# Reading a nanobody interface, one variant at a time

The starting design is a 125-residue nanobody (VHH) that sits against a mostly helical patch of its target, a DUF7693 domain-containing protein from Pseudomonas. All structures here are computer models, and every binding outcome is a prediction drawn from them.

Target sequence: MPTLLSREVYQQLRDAAMGVRTLQLVQQHQLDGQRWVDIDGWQLLLDFEGDRLHHCEHCRHPDGREGSLDTWQRYGTNPVSLLSTWEMAQIEQLLRQKPTGACVTQPA

Starting binder: QVQLVESGGGSVQAGGSLRLSCAASGRTSSLYFMAWFRQAPGKERENVAVIYLDDGSLYYAESVKGRFTISRDNAKNTVYLQMNSLKPEDTAVYYCAALSKDSRRDYYGGGIDYWGQGTQVTVSS

Co-folded model of the target and the binder:
Amino acid sequence: MPTLLSREVYQQLRDAAMGVRTLQLVQQHQLDGQRWVDIDGWQLLLDFEGDRLHHCEHCRHPDGREGSLDTWQRYGTNPVSLLSTWEMAQIEQLLRQKPTGACVTQPA
Amino acid sequence: QVQLVESGGGSVQAGGSLRLSCAASGRTSSLYFMAWFRQAPGKERENVAVIYLDDGSLYYAESVKGRFTISRDNAKNTVYLQMNSLKPEDTAVYYCAALSKDSRRDYYGGGIDYWGQGTQVTVSS
């Protein structure tokens, strides 16, 4: 199986920022600065500096394909760096509206 | 260094249609997307529709899906917003917006790079 390409993960993030895919905060499995999020079944480990989205550390597709920062940096660009700062801000705002745990039990 | 000029606003009865235009001029060759936003009195400015210029992808706010259509003139740097089945809650100042590909990667903020001056749309009951 080929690894997830940075552009595939970027597209998933872009769609979430634009509201066509559902972004949910997964229960806290992470240290400060990192958050697991679900976007329509894709699992993403996002790293933040304070409240600002910085990069994607890891992504797992529902079909089992995965990608990570090491893979993307070796052969390309991190998916978050392909987003505009406006798109990043949309994701940050969506996550501020969804406290840990609440989004798991009450989909819109 | 991009200038955006909106036109086509006006007053219409509920159920009517209007077509907004946004002409872009200046250094338009590296724009990432163009978009329409609107601001009703007492409300925050909100995104209405976006066109990504690299692949032509279109995105709409849920409140306007099926009623509004964003499009682009391939021969000109002009973007349109066709507004059908207008409702009184669509009353707002409509702004054209654009984001440069070069600016989006290297600058501070999470804002839009270019705004037009806005055009008023008023929908009466």

Numbering is sequential along each chain, with no antibody scheme applied. The binder's CDR2 loop faces target residues Gln11 to Val20, while CDR1, CDR3 and part of the framework gather around target Ser84, Trp86 and Glu87. Each variant is compared with its parent, the best design so far. All substitutions are in the binder.

## 1. Asp55Ser

What happens when this CDR2 aspartate becomes serine?

Result: Predicted affinity decreases sharply. Asp55 forms a salt bridge with target Arg14, and the variant has no reliable pose. The negative charge probably helps anchor the loop. The parent stays.

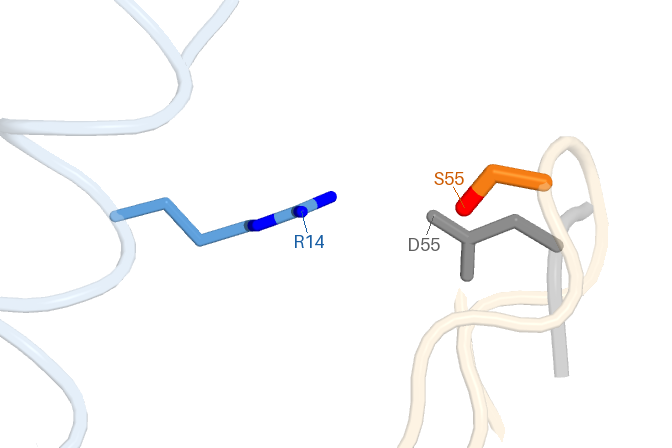
Asp55Ser beside target Arg14, with the old side chain gray, the new one orange and the target blue. The close-ups each come from a single predicted structure, whose polar contacts are dashed; the description keeps to bonds found in a majority of the models.

## 2. Tyr59Phe

How does removing a CDR2 hydroxyl affect the design?

Result: Predicted affinity decreases. Phenylalanine still rests against target Met18 and Val20, but loses tyrosine's hydrogen bonds to Gln11, Arg14 and Asp15, which likely explains the drop. Binder Asn47 also loses contact with target Trp86. The parent stays.

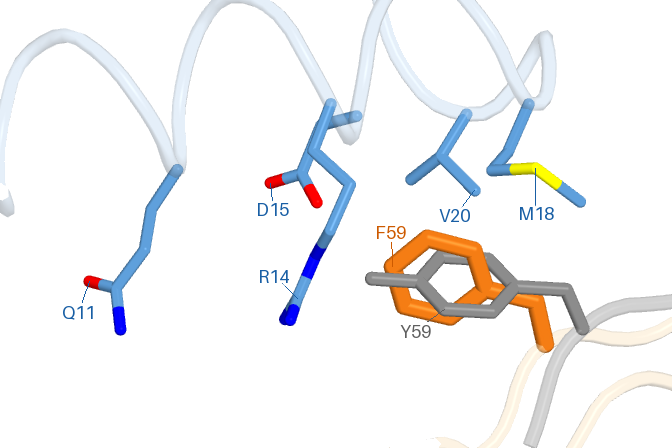
Tyr59Phe with target Gln11, Arg14, Asp15, Met18 and Val20.

## 3. Leu99Met

What does methionine do in place of this CDR3 leucine?

Result: Predicted affinity increases. Leucine touches target Ser84, whereas the longer, flexible methionine reaches Trp86 as well, plausibly covering more of its nonpolar ring. Binder Tyr59 also gains packing with target Arg14. This variant becomes the parent.

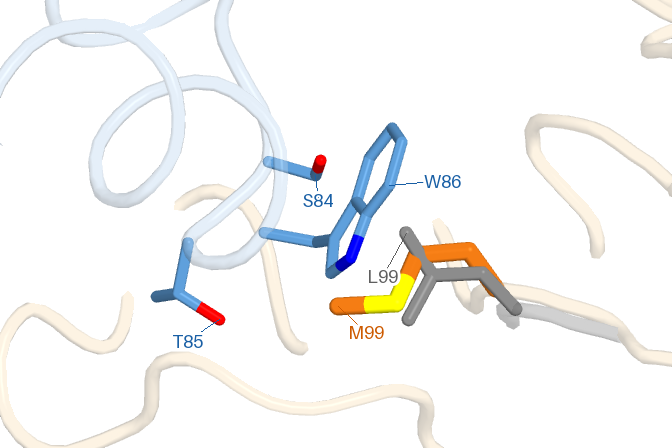
Leu99Met with target Ser84, Thr85 and Trp86.

## 4. Tyr32Ser

How does a small polar residue compare with tyrosine in CDR1?

Result: The variant's predicted affinity decreases. Tyr32 hydrogen-bonds to target Tyr10 and Glu87 and lies against Ser84 and Glu87. Serine, apparently too short, makes no lasting contact. Although binder Tyr52 gains contact with target Met18, the parent stays.

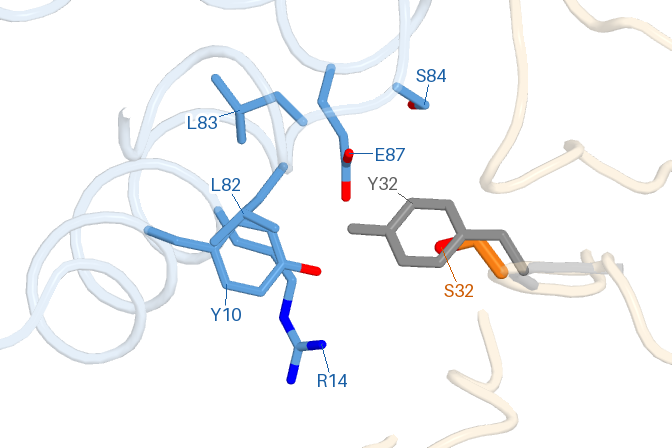
Tyr32Ser with target Tyr10, Arg14, Ser84 and Glu87.

## 5. Ile112Leu

What follows from swapping isomers in CDR3?

Result: Predicted affinity decreases, so the parent stays. Both side chains lie against target Trp86, and the contacts alone do not explain the difference. Isoleucine's branching may fit the ring better.

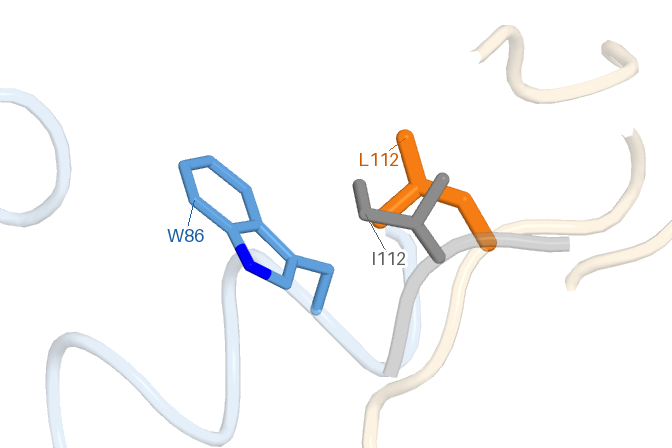
Ile112Leu beside target Trp86.

## 6. Tyr32Arg

What about a long, positive side chain in CDR1?

Result: With arginine, predicted affinity decreases. It keeps contact with target Ser84, forms a salt bridge with Glu87 and hydrogen-bonds to the Leu82 backbone, while binder Tyr52 again gains target Met18. Like serine, however, it loses the hydrogen bond to target Tyr10, which may be the common cost. The parent stays.

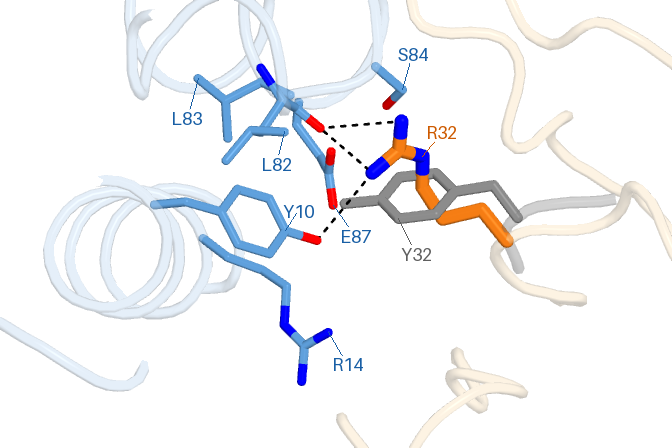
Tyr32Arg with target Tyr10, Leu82, Ser84 and Glu87.

## 7. Gly111Glu

What happens when a CDR3 glycine becomes acidic?

Result: Predicted affinity increases, and Glu111 is carried forward. Both residues only graze target Thr85 and Trp86, so direct contacts offer no explanation. Binder Tyr107 gains packing with target Arg52, suggesting an indirect effect on the loop.

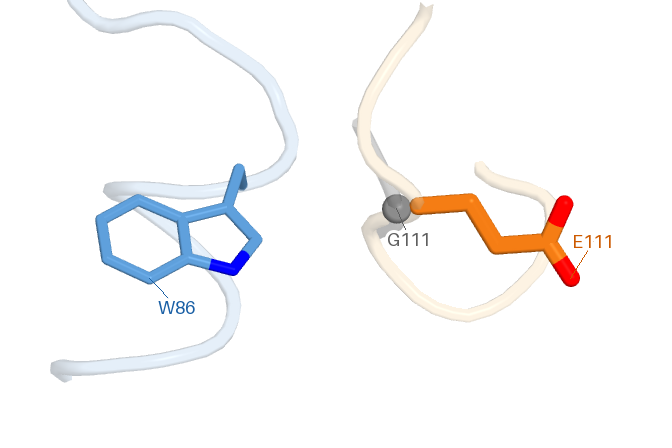
Gly111Glu near target Trp86.

## 8. Tyr107Arg+Gly110Gln+Ile112Asn

How do three polar substitutions in CDR3 fare together?

Result: Predicted affinity decreases steeply. Tyr107 hydrogen-bonds to target Arg52 and Glu92 and rests on Arg52 and Thr85, whereas arginine merely brushes Ser81. Gln110 loses glycine's faint contacts, and Asn112 gives up target Trp86. The pose shifts, separating binder Met99 from target Trp86 and breaking the bond between binder Tyr59 and target Gln11. No single substitution can be blamed, and the parent stays.

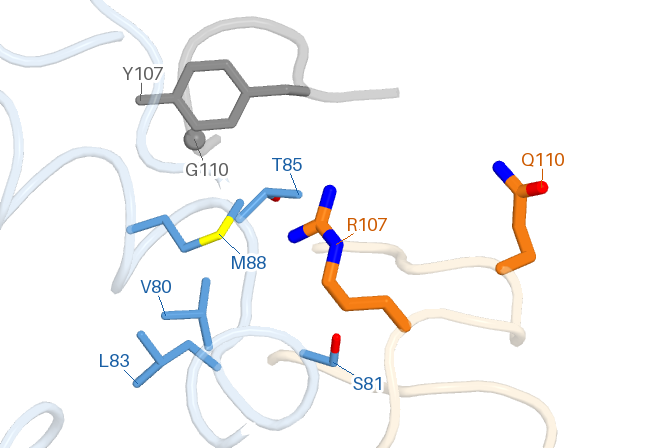
Tyr107Arg and Gly110Gln near target Ser81, Thr85 and Met88, with the old binder laid onto the new pose.

## 9. Val50Ala

What is the effect of trimming this CDR2 valine?

Result: There is a large decrease in predicted affinity. Valine sits against target Met18, which alanine hardly reaches, probably leaving a gap in the nonpolar packing. Binder Tyr32 also loses its hydrogen bond to target Tyr10 and its packing with Glu87. The parent stays.

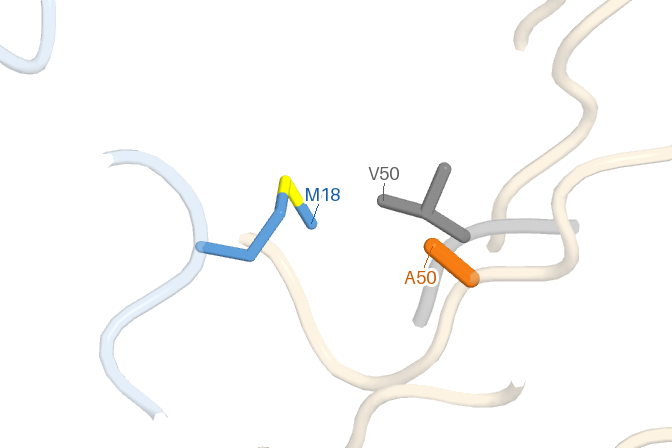
Val50Ala beside target Met18.

## 10. Tyr52Phe+Gly109Arg+Ile112Arg

What if CDR2 loses a hydroxyl while CDR3 gains two arginines?

Result: Predicted affinity decreases sharply, and the pose becomes uncertain. In the parent, binder Tyr52 lies against target Arg14, Met18 and Glu87 and hydrogen-bonds to Glu87, a bond phenylalanine cannot make. Gly109 skims target Arg52 and Ala89, and Ile112 covers Trp86, so bulky positive charges may suit neither spot. These effects cannot be separated, and the parent stays.

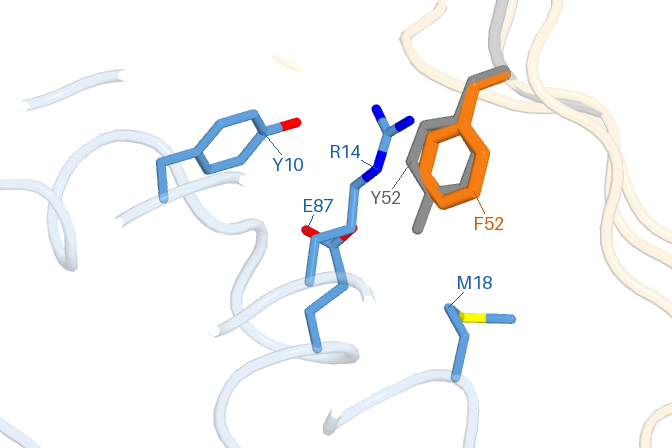
Tyr52Phe with target Arg14, Met18 and Glu87, the variant laid onto the earlier pose.

## 11. Tyr59Phe

How does this substitution behave now that the parent carries Met99 and Glu111?

Result: Predicted affinity decreases, this time by a wide margin. Phenylalanine cannot supply the side-chain hydrogen bonds to target Gln11, Arg14 and Asp15, and no dependable pose emerges. Two parents now point to the hydroxyl's importance. Tyrosine stays.

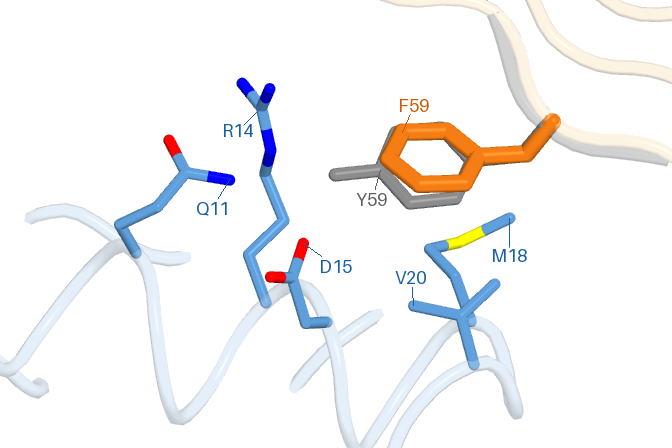
Tyr59Phe with target Gln11, Arg14, Asp15, Met18 and Val20, the variant laid onto the earlier pose.

## 12. Phe33Ala+Val50Phe+Tyr52Glu

What comes of redistributing bulk and charge across CDR1 and CDR2?

Result: Predicted affinity decreases greatly, with no trustworthy pose. Alanine removes a ring from target Trp86, phenylalanine may crowd Met18, and glutamate replaces a hydrogen bond to Glu87 with possible repulsion. Any of these could contribute. The parent stays.

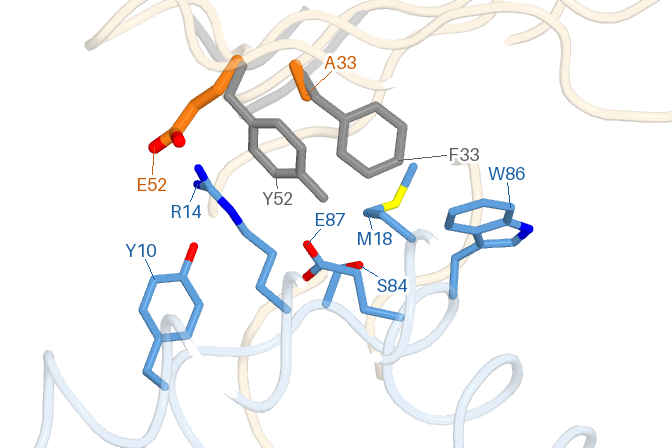
Tyr52Glu and Phe33Ala with target Arg14, Met18, Trp86 and Glu87, the variant laid onto the earlier pose.

## 13. Tyr59Met

How does a flexible, nonpolar side chain perform at this CDR2 position?

Result: A steep decrease in predicted affinity follows. Methionine preserves packing with target Asp15, Met18 and Val20 but loses the hydrogen bonds to Gln11, Arg14 and Asp15. Packing alone seems insufficient, and the parent stays.

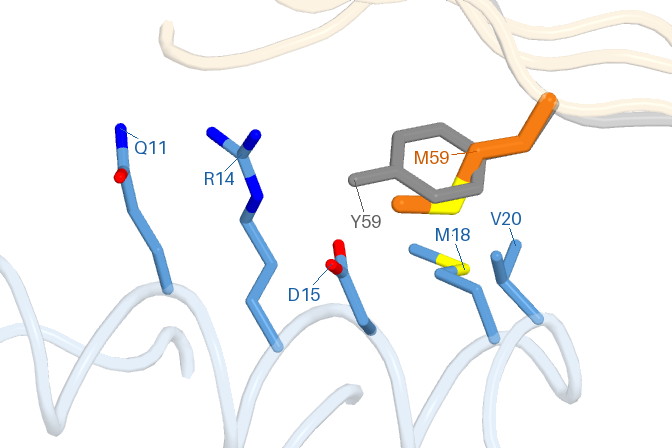
Tyr59Met with target Gln11, Arg14, Asp15, Met18 and Val20.

## 14. Tyr59Arg

What does a charged hydrogen-bond donor do at the same position?

Result: Predicted affinity decreases sharply, and the binder cannot be placed with confidence. Arginine could in principle pair with target Asp15, but it may repel Arg14, and it lacks tyrosine's combination of ring and hydroxyl. The parent stays.

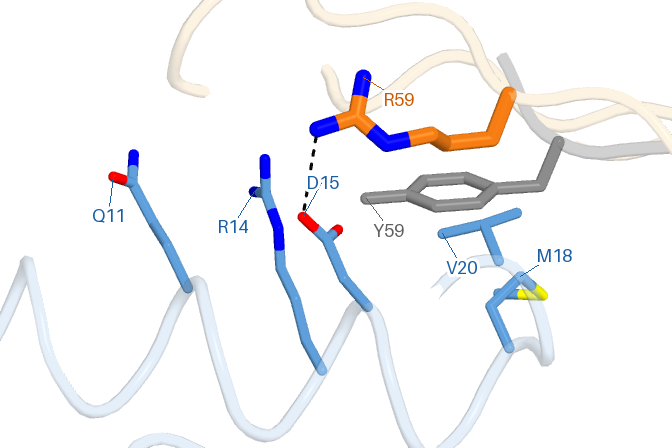
Tyr59Arg with target Gln11, Arg14, Asp15, Met18 and Val20.

## 15. Tyr32Phe+Val50Pro+Tyr107Lys

What happens with one substitution in each CDR?

Result: Predicted affinity decreases heavily, leaving no reliable pose. Phe32 lacks the hydroxyl for bonding to target Tyr10 and Glu87. Proline may distort the backbone facing target Met18, and Lys107 replaces a partner of target Arg52 with a like charge. Their separate costs are unknown, and the parent stays.

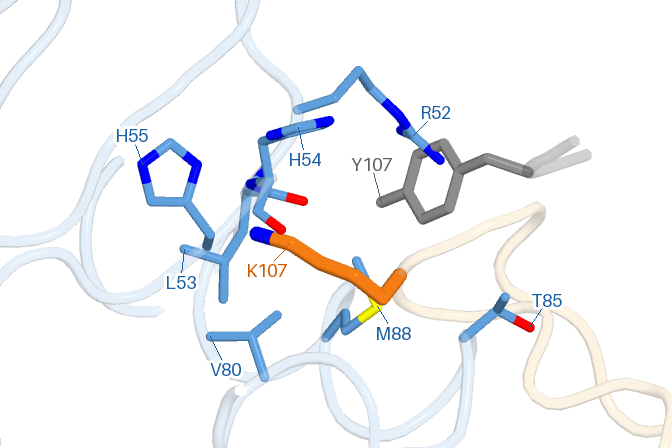
Tyr107Lys with target Arg52, Thr85 and Met88, the variant laid onto the earlier pose.

## 16. Tyr32Lys+Ser57Gly+Leu58Ile

How does a CDR1 lysine fare alongside two CDR2 substitutions?

Result: Predicted affinity increases, and all three are kept. Like arginine earlier, Lys32 forms a salt bridge with target Glu87 and bonds to the Leu82 backbone. It gives up tyrosine's packing with Ser84 and Glu87 but retains the hydrogen bond and packing with Tyr10, which may be why it fits.

Gly57 loses serine's hydrogen bond to target Arg14, and neither residue at position 58 makes lasting contact. Binder Tyr107 loses its packing with target Arg52. No variant isolates these substitutions, so the gain belongs to the set.

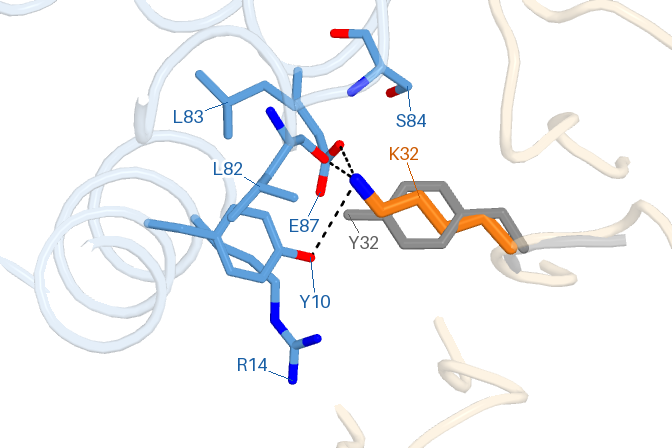
Tyr32Lys with target Tyr10, Leu82, Ser84 and Glu87.

## The final design

The best design overall carries Tyr32Lys+Ser57Gly+Leu58Ile+Leu99Met+Gly111Glu. Its predicted affinity is far above that of the start, and its interface is modelled with confidence.

Final binder: QVQLVESGGGSVQAGGSLRLSCAASGRTSSLKFMAWFRQAPGKERENVAVIYLDDGGIYYAESVKGRFTISRDNAKNTVYLQMNSLKPEDTAVYYCAAMSKDSRRDYYGGEIDYWGQGTQVTVSS

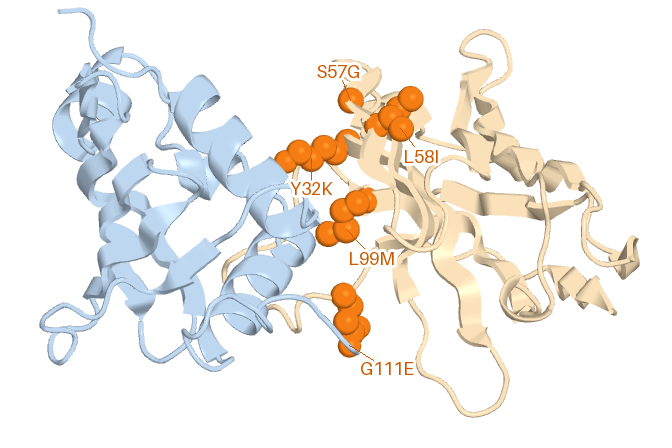
The final complex, target pale blue and binder pale orange, with side chains that differ from the start as orange spheres.

## What this target wants

Around target Arg14 and Met18, the predictions favor an acidic residue at binder position 55, valine's nonpolar bulk at 50, and tyrosine at 59 for both packing and hydrogen bonding. Binder Tyr52 links this patch to target Glu87, though it is never changed alone.

Around target Trp86, they favor a well-fitted nonpolar surround of binder Phe33, Phe37, Met99 and Ile112. Position 32 appears to need a side chain that bonds to both target Tyr10 and Glu87, as tyrosine and lysine do. Glutamate is favored at 111, perhaps indirectly. At the edge, binder Ser103 hydrogen-bonds to the backbone of target Thr85, and the backbone of binder Tyr108 to target Arg52.

The predictions argue against removing the charge at 55, shrinking 32 or 50, replacing Tyr59, or disturbing the fit at 112. They also show that a new salt bridge need not make up for the contacts it displaces.